# A nanobody against a nonstructural protein: reading the interface

The surface this nanobody covered on its target, a nonstructural protein, comprised a helix, a strand, and a short second helix leading into a loop. All structures and effects described here came from computation, not from experiment.

Target sequence: MIFKIFAIYDQKAGAYLPPFFLPTDGMATRTFSDCVNKEDHQFHAHPADYTLFGLGEFDDETAAIIPFEVVKSYGTGVEFIDQPPPEI

Starting nanobody: QVQLVETGGGLVQAGGSLRLSCAASGNISRFFIMGWYRQAPGKQRELVAAIYSDGYRKYADSVQGRFTISRDNAKNAVYLQMNSLTPEDTAVYFCNAKAPSDDGSDGTENYWGQGTQVTVSS

A model of the two together, with the target as the first chain:
Amino acid sequence: MIFKIFAIYDQKAGAYLPPFFLPTDGMATRTFSDCVNKEDHQFHAHPADYTLFGLGEFDDETAAIIPFEVVKSYGTGVEFIDQPPPEI
Amino acid sequence: QVQLVETGGGLVQAGGSLRLSCAASGNISRFFIMGWYRQAPGKQRELVAAIYSDGYRKYADSVQGRFTISRDNAKNAVYLQMNSLTPEDTAVYFCNAKAPSDDGSDGTENYWGQGTQVTVSS
């Protein structure tokens, strides 16, 4: 099975949070969206500071890790707010 | 470039139903999320319903149990079935779809339709 590798970049820390593995980008983006819209979550407090990236793939049969040549951006937390503020 | 076209809006009496359609000009399999937003006059645009690439569906609390989002990959379309409509559902409804960006930015490939008016009379 091919897993997708994700990480969230914390812009204020200048670092990625620990990577995680999920079968689909739908699962990763759904989880990120839930965190952004949960009032007690740090991503909710500062959604512009966190960006979800796809980093590569992991093959669980061979243990191969294949990074993307360029990381894939799924956007900052701002793009996942259920009731986004008006555009400026 | 993908174009999204909404249809199915119109005028309906309270308690009625409408079905919105969003047709994409291209393959929708690359979108990690598709959905519907709405904006009433003087209000902020709000999420109504979303469908993720894994088939998970999310709804705003105000429409839970009344609205159903669905996707047809063969027709490159997303649908919103709206039942038990009330005047509070009156808004312009927008189709939205997002794909990941690999241009080195923190953005996405983000596509919006032009919107379709839904008006619910009492």

Residues are numbered sequentially along each chain, without an antibody numbering scheme. In the starting model, the binder's CDR2 faced the target helix around T29 and R30, and CDR3 followed the strand around S73 and Y74. CDR1 reached between them. Each candidate was made from the running best, initially the starting nanobody.

## CDR2 and the target helix

The first candidate combined F32->Q in CDR1 with S53->N in CDR2, and predicted affinity weakened greatly. F32 had rested against target T29, Y74 and F80, while S53 hydrogen-bonded to target D25 and the G26 backbone. The candidate could not be placed reliably. Glutamine may have been too polar for that partly aromatic patch, or asparagine too large beside the helix.

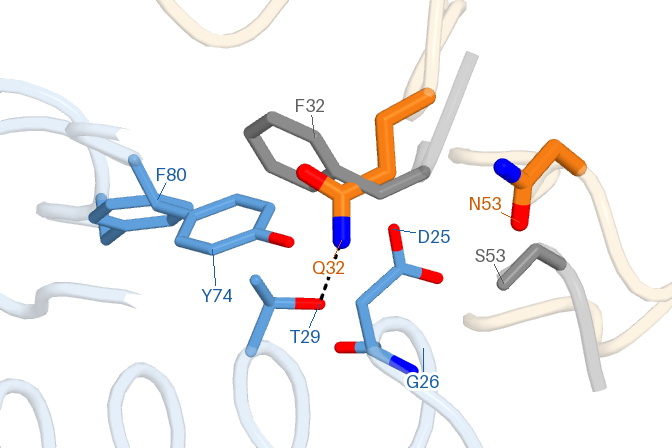
F32->Q and S53->N near target D25, G26, T29, Y74 and F80, with old side chains gray, new ones orange and target residues blue. Only one of the repeated predictions is pictured each time, with dashes for its possible hydrogen bonds; the text goes by what most predictions agree on, which may be fewer bonds.

Consider S53->H with D102->I in CDR3. Relative to the running best, predicted affinity was sharply lowered. Histidine put a ring in place of the small hydroxyl beside target D25, and isoleucine removed a charge that had only grazed target V70 to K72. Crowding at the helix was possible, but no dependable model emerged to show it.

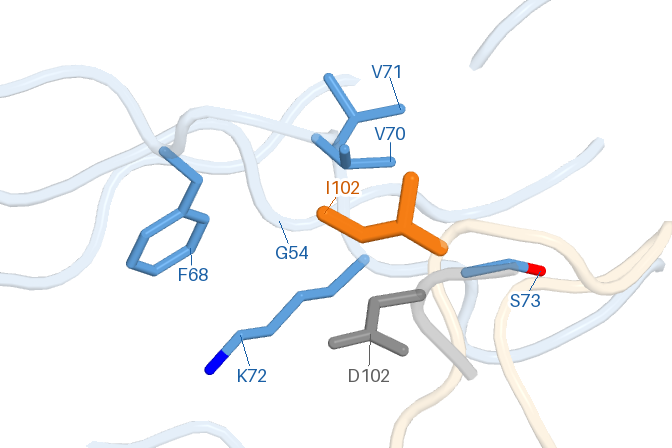
D102->I, laid onto the earlier design's pose, near target V70, V71, K72 and S73.

With Y52->L and Y56->L in CDR2, the binder plausibly bound far worse, by prediction. Both tyrosines had lain against target R30, and Y52 also touched target T29 and hydrogen-bonded to S33. The new pose was uncertain. Aromatic faces pair well with arginine's flat, charged end, an interaction leucine cannot reproduce.

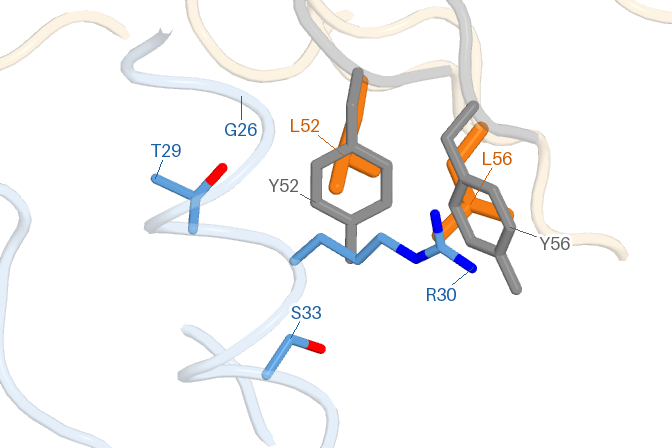
Y52->L and Y56->L near target T29, R30 and S33.

After D54->S in CDR2 and G107->L in CDR3, the binder showed a large loss in computed affinity. D54 had formed a salt bridge with target R30, which neutral serine cannot do. G107 had hydrogen-bonded to target S73 through its backbone, where leucine added bulk. Without a trustworthy pose, the two effects could not be separated.

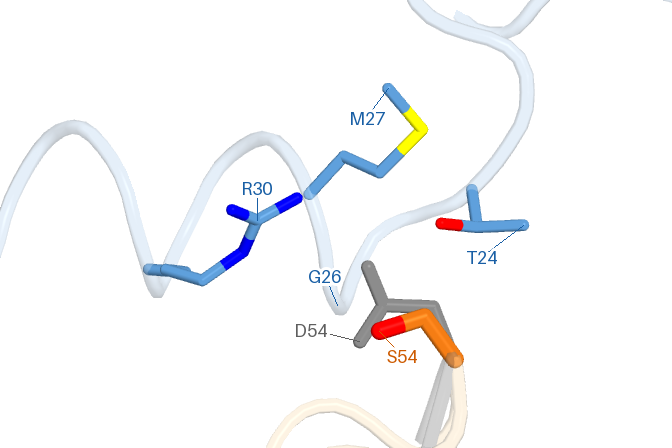
D54->S, laid onto the earlier design's pose, near target G26, M27 and R30.

## The target strand and neighbouring helices

With Y56->W in CDR2 and D106->Q in CDR3, predicted affinity stayed about where it was. Tryptophan lay against target R30 as tyrosine had. Glutamine kept the backbone bond to target S73 and gained a hydrogen bond to T51, but lost contact with T76. A large aromatic ring thus seemed acceptable at position 56, though neither replacement was carried forward.

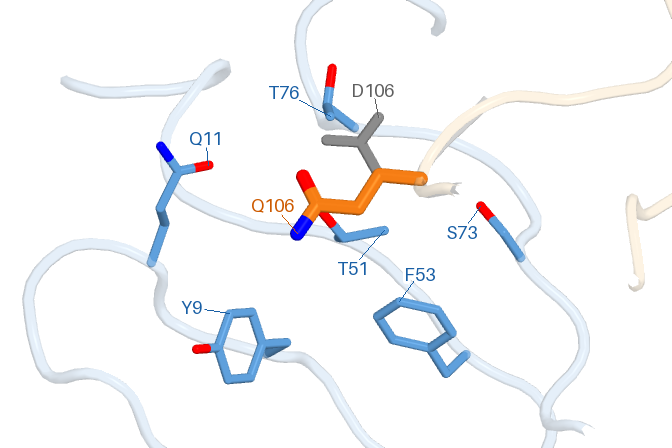
D106->Q near target T51, F53, S73 and T76.

The short version for F32->I with D102->N was likely worse binding, as modelled. Isoleucine exchanged the ring beside target Y74 and F80 for a shorter, branched group. Asparagine kept aspartate's shape near target V70 but dropped its charge. The candidate had no clear placement, so the cause remained open.

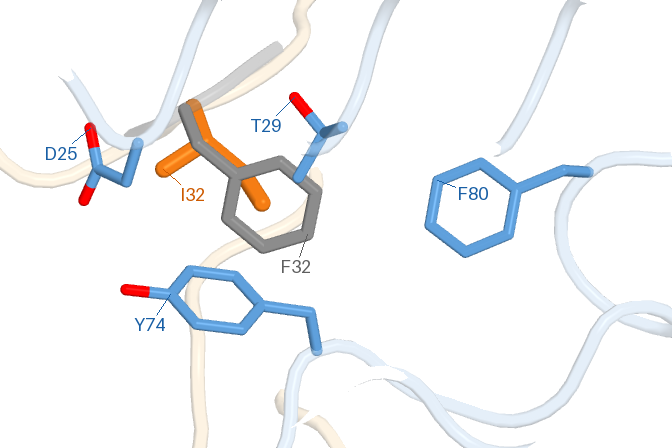
F32->I near target D25, T29, Y74 and F80.

Next came Y52->E with Y56->V, for which predicted affinity weakened greatly. Both rings flanking target R30 were again removed. Glutamate might in principle pair with arginine, but no convincing complex was obtained. The result suggested that an extra negative charge could not substitute for broad aromatic surfaces here.

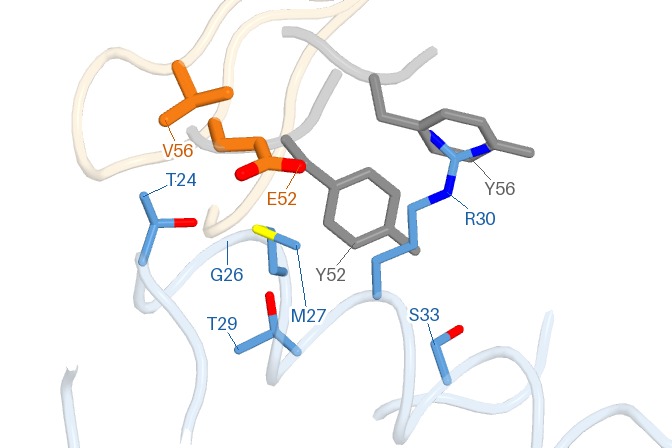
Y52->E and Y56->V near target T29, R30 and S33.

Consider D106->S and G107->V, neighbours in CDR3. Expected affinity was lowered against the running best. Serine preserved the backbone bond to target S73 but gave up aspartate's contacts with T51 and T76, and valine only brushed S73 where glycine had bonded to it. Binder K98 also traded its salt bridge with target E79 for simple contact. The loop appeared to sit less snugly.

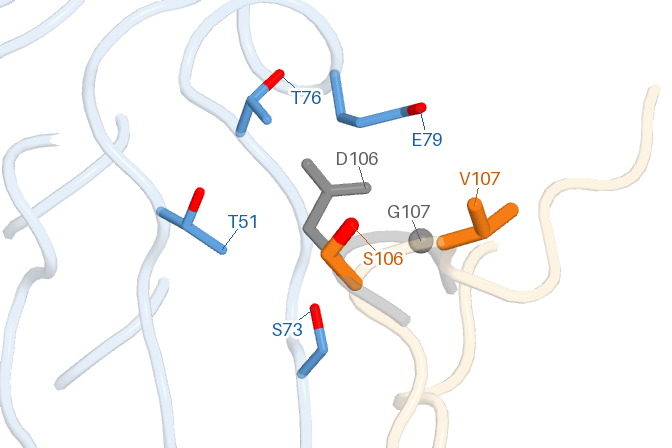
D106->S and G107->V near target T51, S73, T76 and E79.

With F32->V in CDR1 and T108->Y in CDR3, the prediction was that the binder bound worse. Both original residues had touched target Y74, so one of its neighbours shrank while another grew. A gap or a clash could have followed, but the pose was too uncertain to tell.

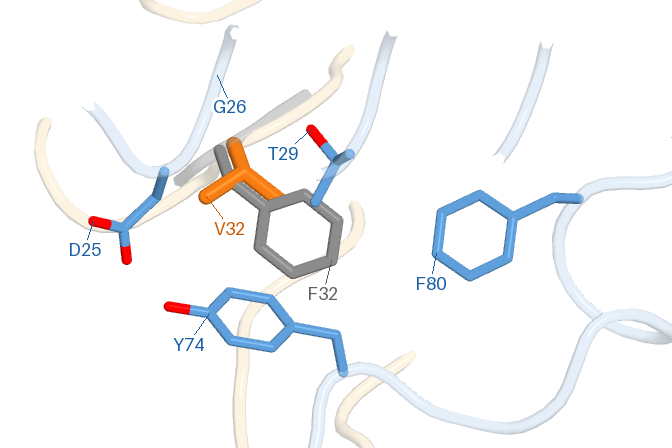
F32->V near target T29, Y74 and F80.

After D106->G and G107->R, the binder showed a loss in predicted affinity. Glycine retained the backbone bond to target S73, but had no side chain to meet T51 and T76. Arginine scarcely reached S73, and binder K98 lost its hydrogen bond to the target E79 backbone. As with serine, shortening residue 106 may have left the loop poorly supported.

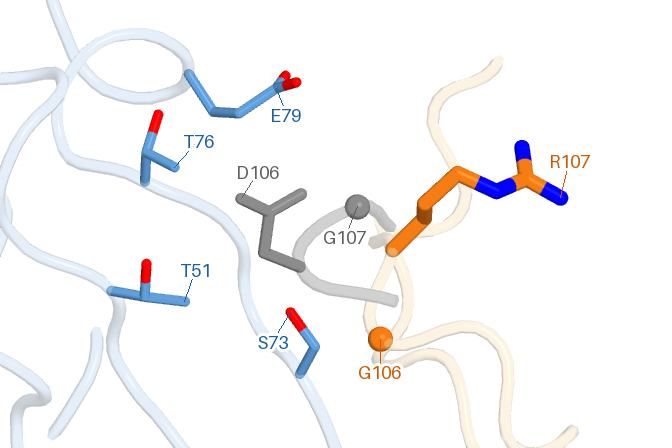
D106->G and G107->R near target T51, S73, T76 and E79.

With F32->V and P100->I in CDR3, computed affinity fell steeply. Like F32, P100 had leaned on target Y74. Proline also restricts the backbone, so its removal may have loosened the stretch where binder S101 bonded to target S73. No reliable pose was available to check this, and the starting design remained the running best.

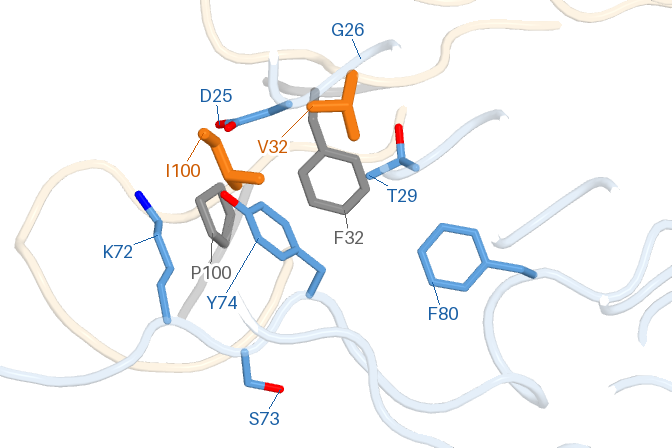
F32->V and P100->I near target T29, S73, Y74 and F80.

## Contacts around R30, Y74 and E79

The short version for Y52->W in CDR2 with G107->R in CDR3 was likely better binding, as modelled. Tryptophan covered target G26 and R30 and hydrogen-bonded to T29, giving up tyrosine's bond to S33. Arginine kept the backbone bond to target S73. Binder D106 and T108 gained backbone bonds to target T76 and E79, respectively, although binder S53 and D54 lost contacts around G26.

The larger ring may have suited the helix, but the gain belonged to the pair. Arginine's different fate beside G106 suggested that its neighbour mattered. Both replacements entered the running best.

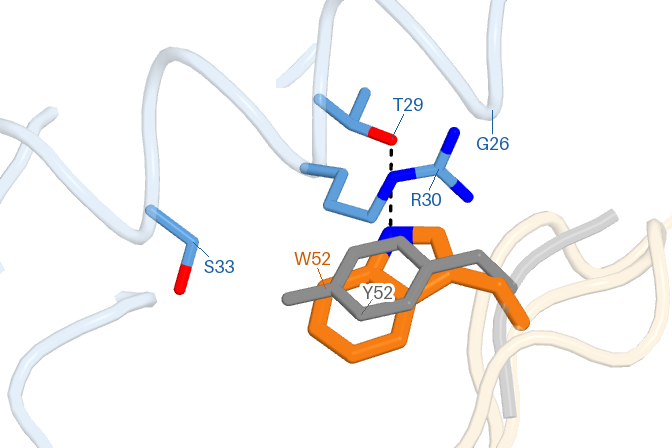
Y52->W near target G26, T29, R30 and S33.

Next came Y56->H in CDR2 with S101->F in CDR3, and predicted affinity weakened greatly. Histidine still touched target R30, and phenylalanine kept the backbone pairing with S73. Binder N110 gained a hydrogen bond to target E79, but the recently acquired backbone bonds to T76 and E79 disappeared, as did binder D102's contact with target V70. The bulky phenylalanine may have shifted CDR3, or histidine covered arginine less well. The contacts did not fully explain so large a drop.

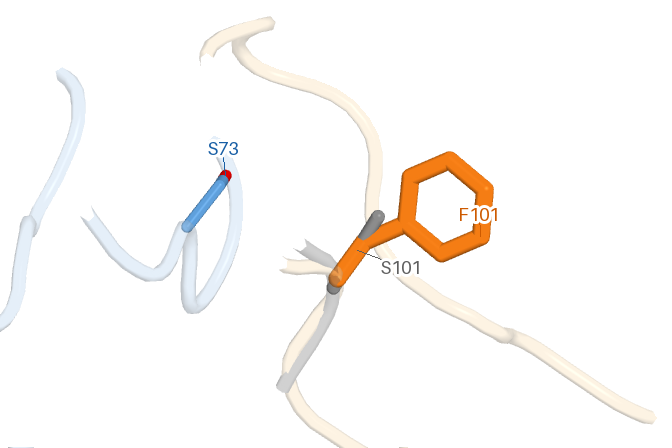
S101->F beside target S73.

Consider F32->L with D106->E. Relative to the running best, modelled affinity was lowered. Leucine kept target T29 and Y74, exchanging F80 for D25. The longer glutamate reached target F53 but left T51 and T76, while binder R107 and T108 lost their backbone bonds to target S73 and E79. Keeping the charge at position 106 was apparently no guarantee of keeping the loop's fit.

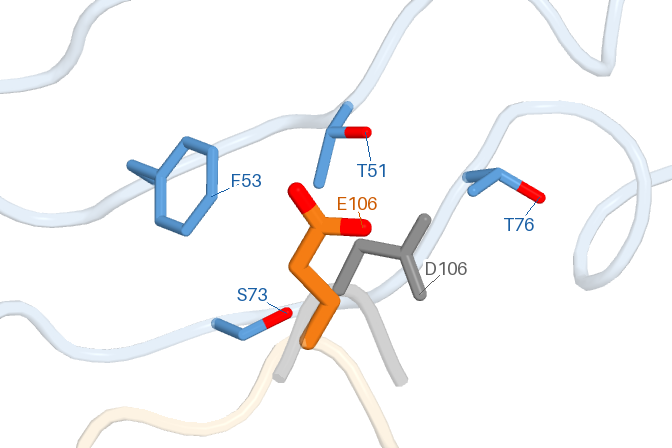
D106->E near target T51, F53, S73 and T76.

With F32->I and T108->S, the binder plausibly bound better, by prediction. Isoleucine met target D25 and Y74, leaving T29 and F80. Serine kept threonine's contact with target Y74 and its backbone and side-chain hydrogen bonds to E79, so the methyl group seemed dispensable. Binder W52 gained a hydrogen bond to the target G26 backbone.

Both replacements were carried forward. Isoleucine had earlier accompanied a loss, so its value probably depended on its partner or on the changed background.

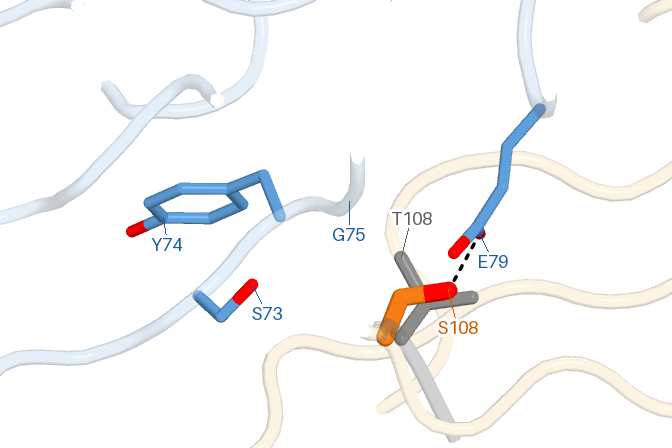
T108->S near target S73, Y74, G75 and E79.

After D102->I and R107->Y in CDR3, the binder showed a large loss in expected affinity. D102 had rested against target V70, and R107 had bonded to S73 through its backbone. Neither charge formed a salt bridge, yet replacing both with more hydrophobic groups left no dependable pose. The known contacts offered little explanation, and the running best stood.

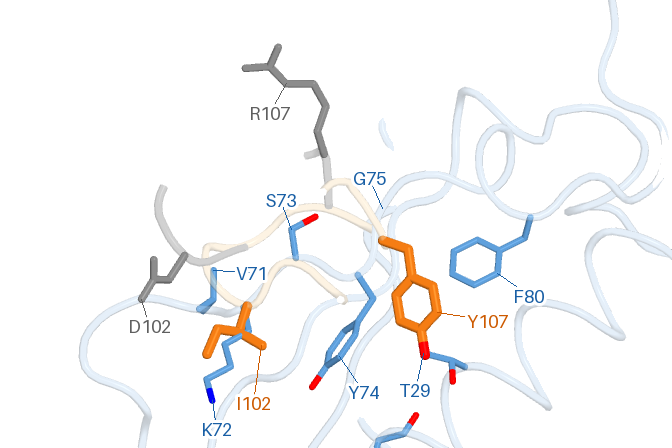
R107->Y and D102->I, laid onto the earlier design's pose, near target V71, K72, S73 and Y74.

## The whole interface

The best design overall carried F32->I, Y52->W, G107->R and T108->S. It was predicted to bind far better than the start, with moderate confidence in its modelled interface.

Final nanobody: QVQLVETGGGLVQAGGSLRLSCAASGNISRFIIMGWYRQAPGKQRELVAAIWSDGYRKYADSVQGRFTISRDNAKNAVYLQMNSLTPEDTAVYFCNAKAPSDDGSDRSENYWGQGTQVTVSS

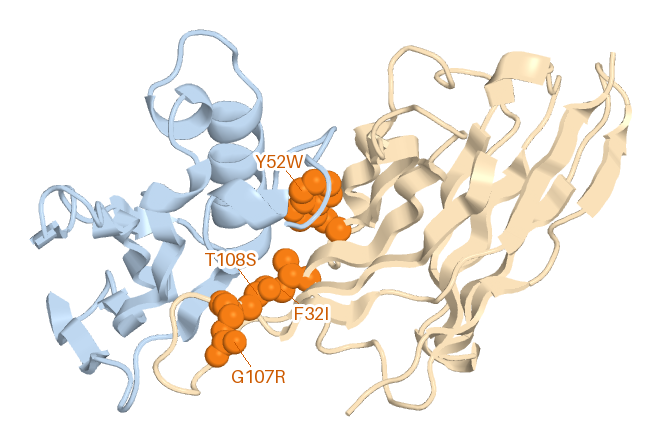
The final complex, with the target pale blue, the binder pale orange and side chains differing from the start as orange spheres.

At the target helix, the predictions favored large aromatic residues around R30: tryptophan at binder position 52 and tyrosine or tryptophan at 56, with binder D54 supplying a salt bridge. Around target Y74, they favored hydrophobic I32, rigid P100 and a small hydroxyl at 108 that also bonded to target E79.

Along the target strand, they favored backbone hydrogen bonds from binder S101, D106 and R107 to S73, with aspartate at 106 also meeting target T51 and T76, although glutamine seemed tolerable in the starting background. Binder K98 met target E79, and binder K58 and L47 held target D82, though these residues were never varied.

Since replacements always came in pairs, the cautions are inferences. The predictions argued against removing both rings beside target R30, shrinking binder residue 106, putting valine at 32, enlarging S53 or S101, and replacing D54, P100 or D102.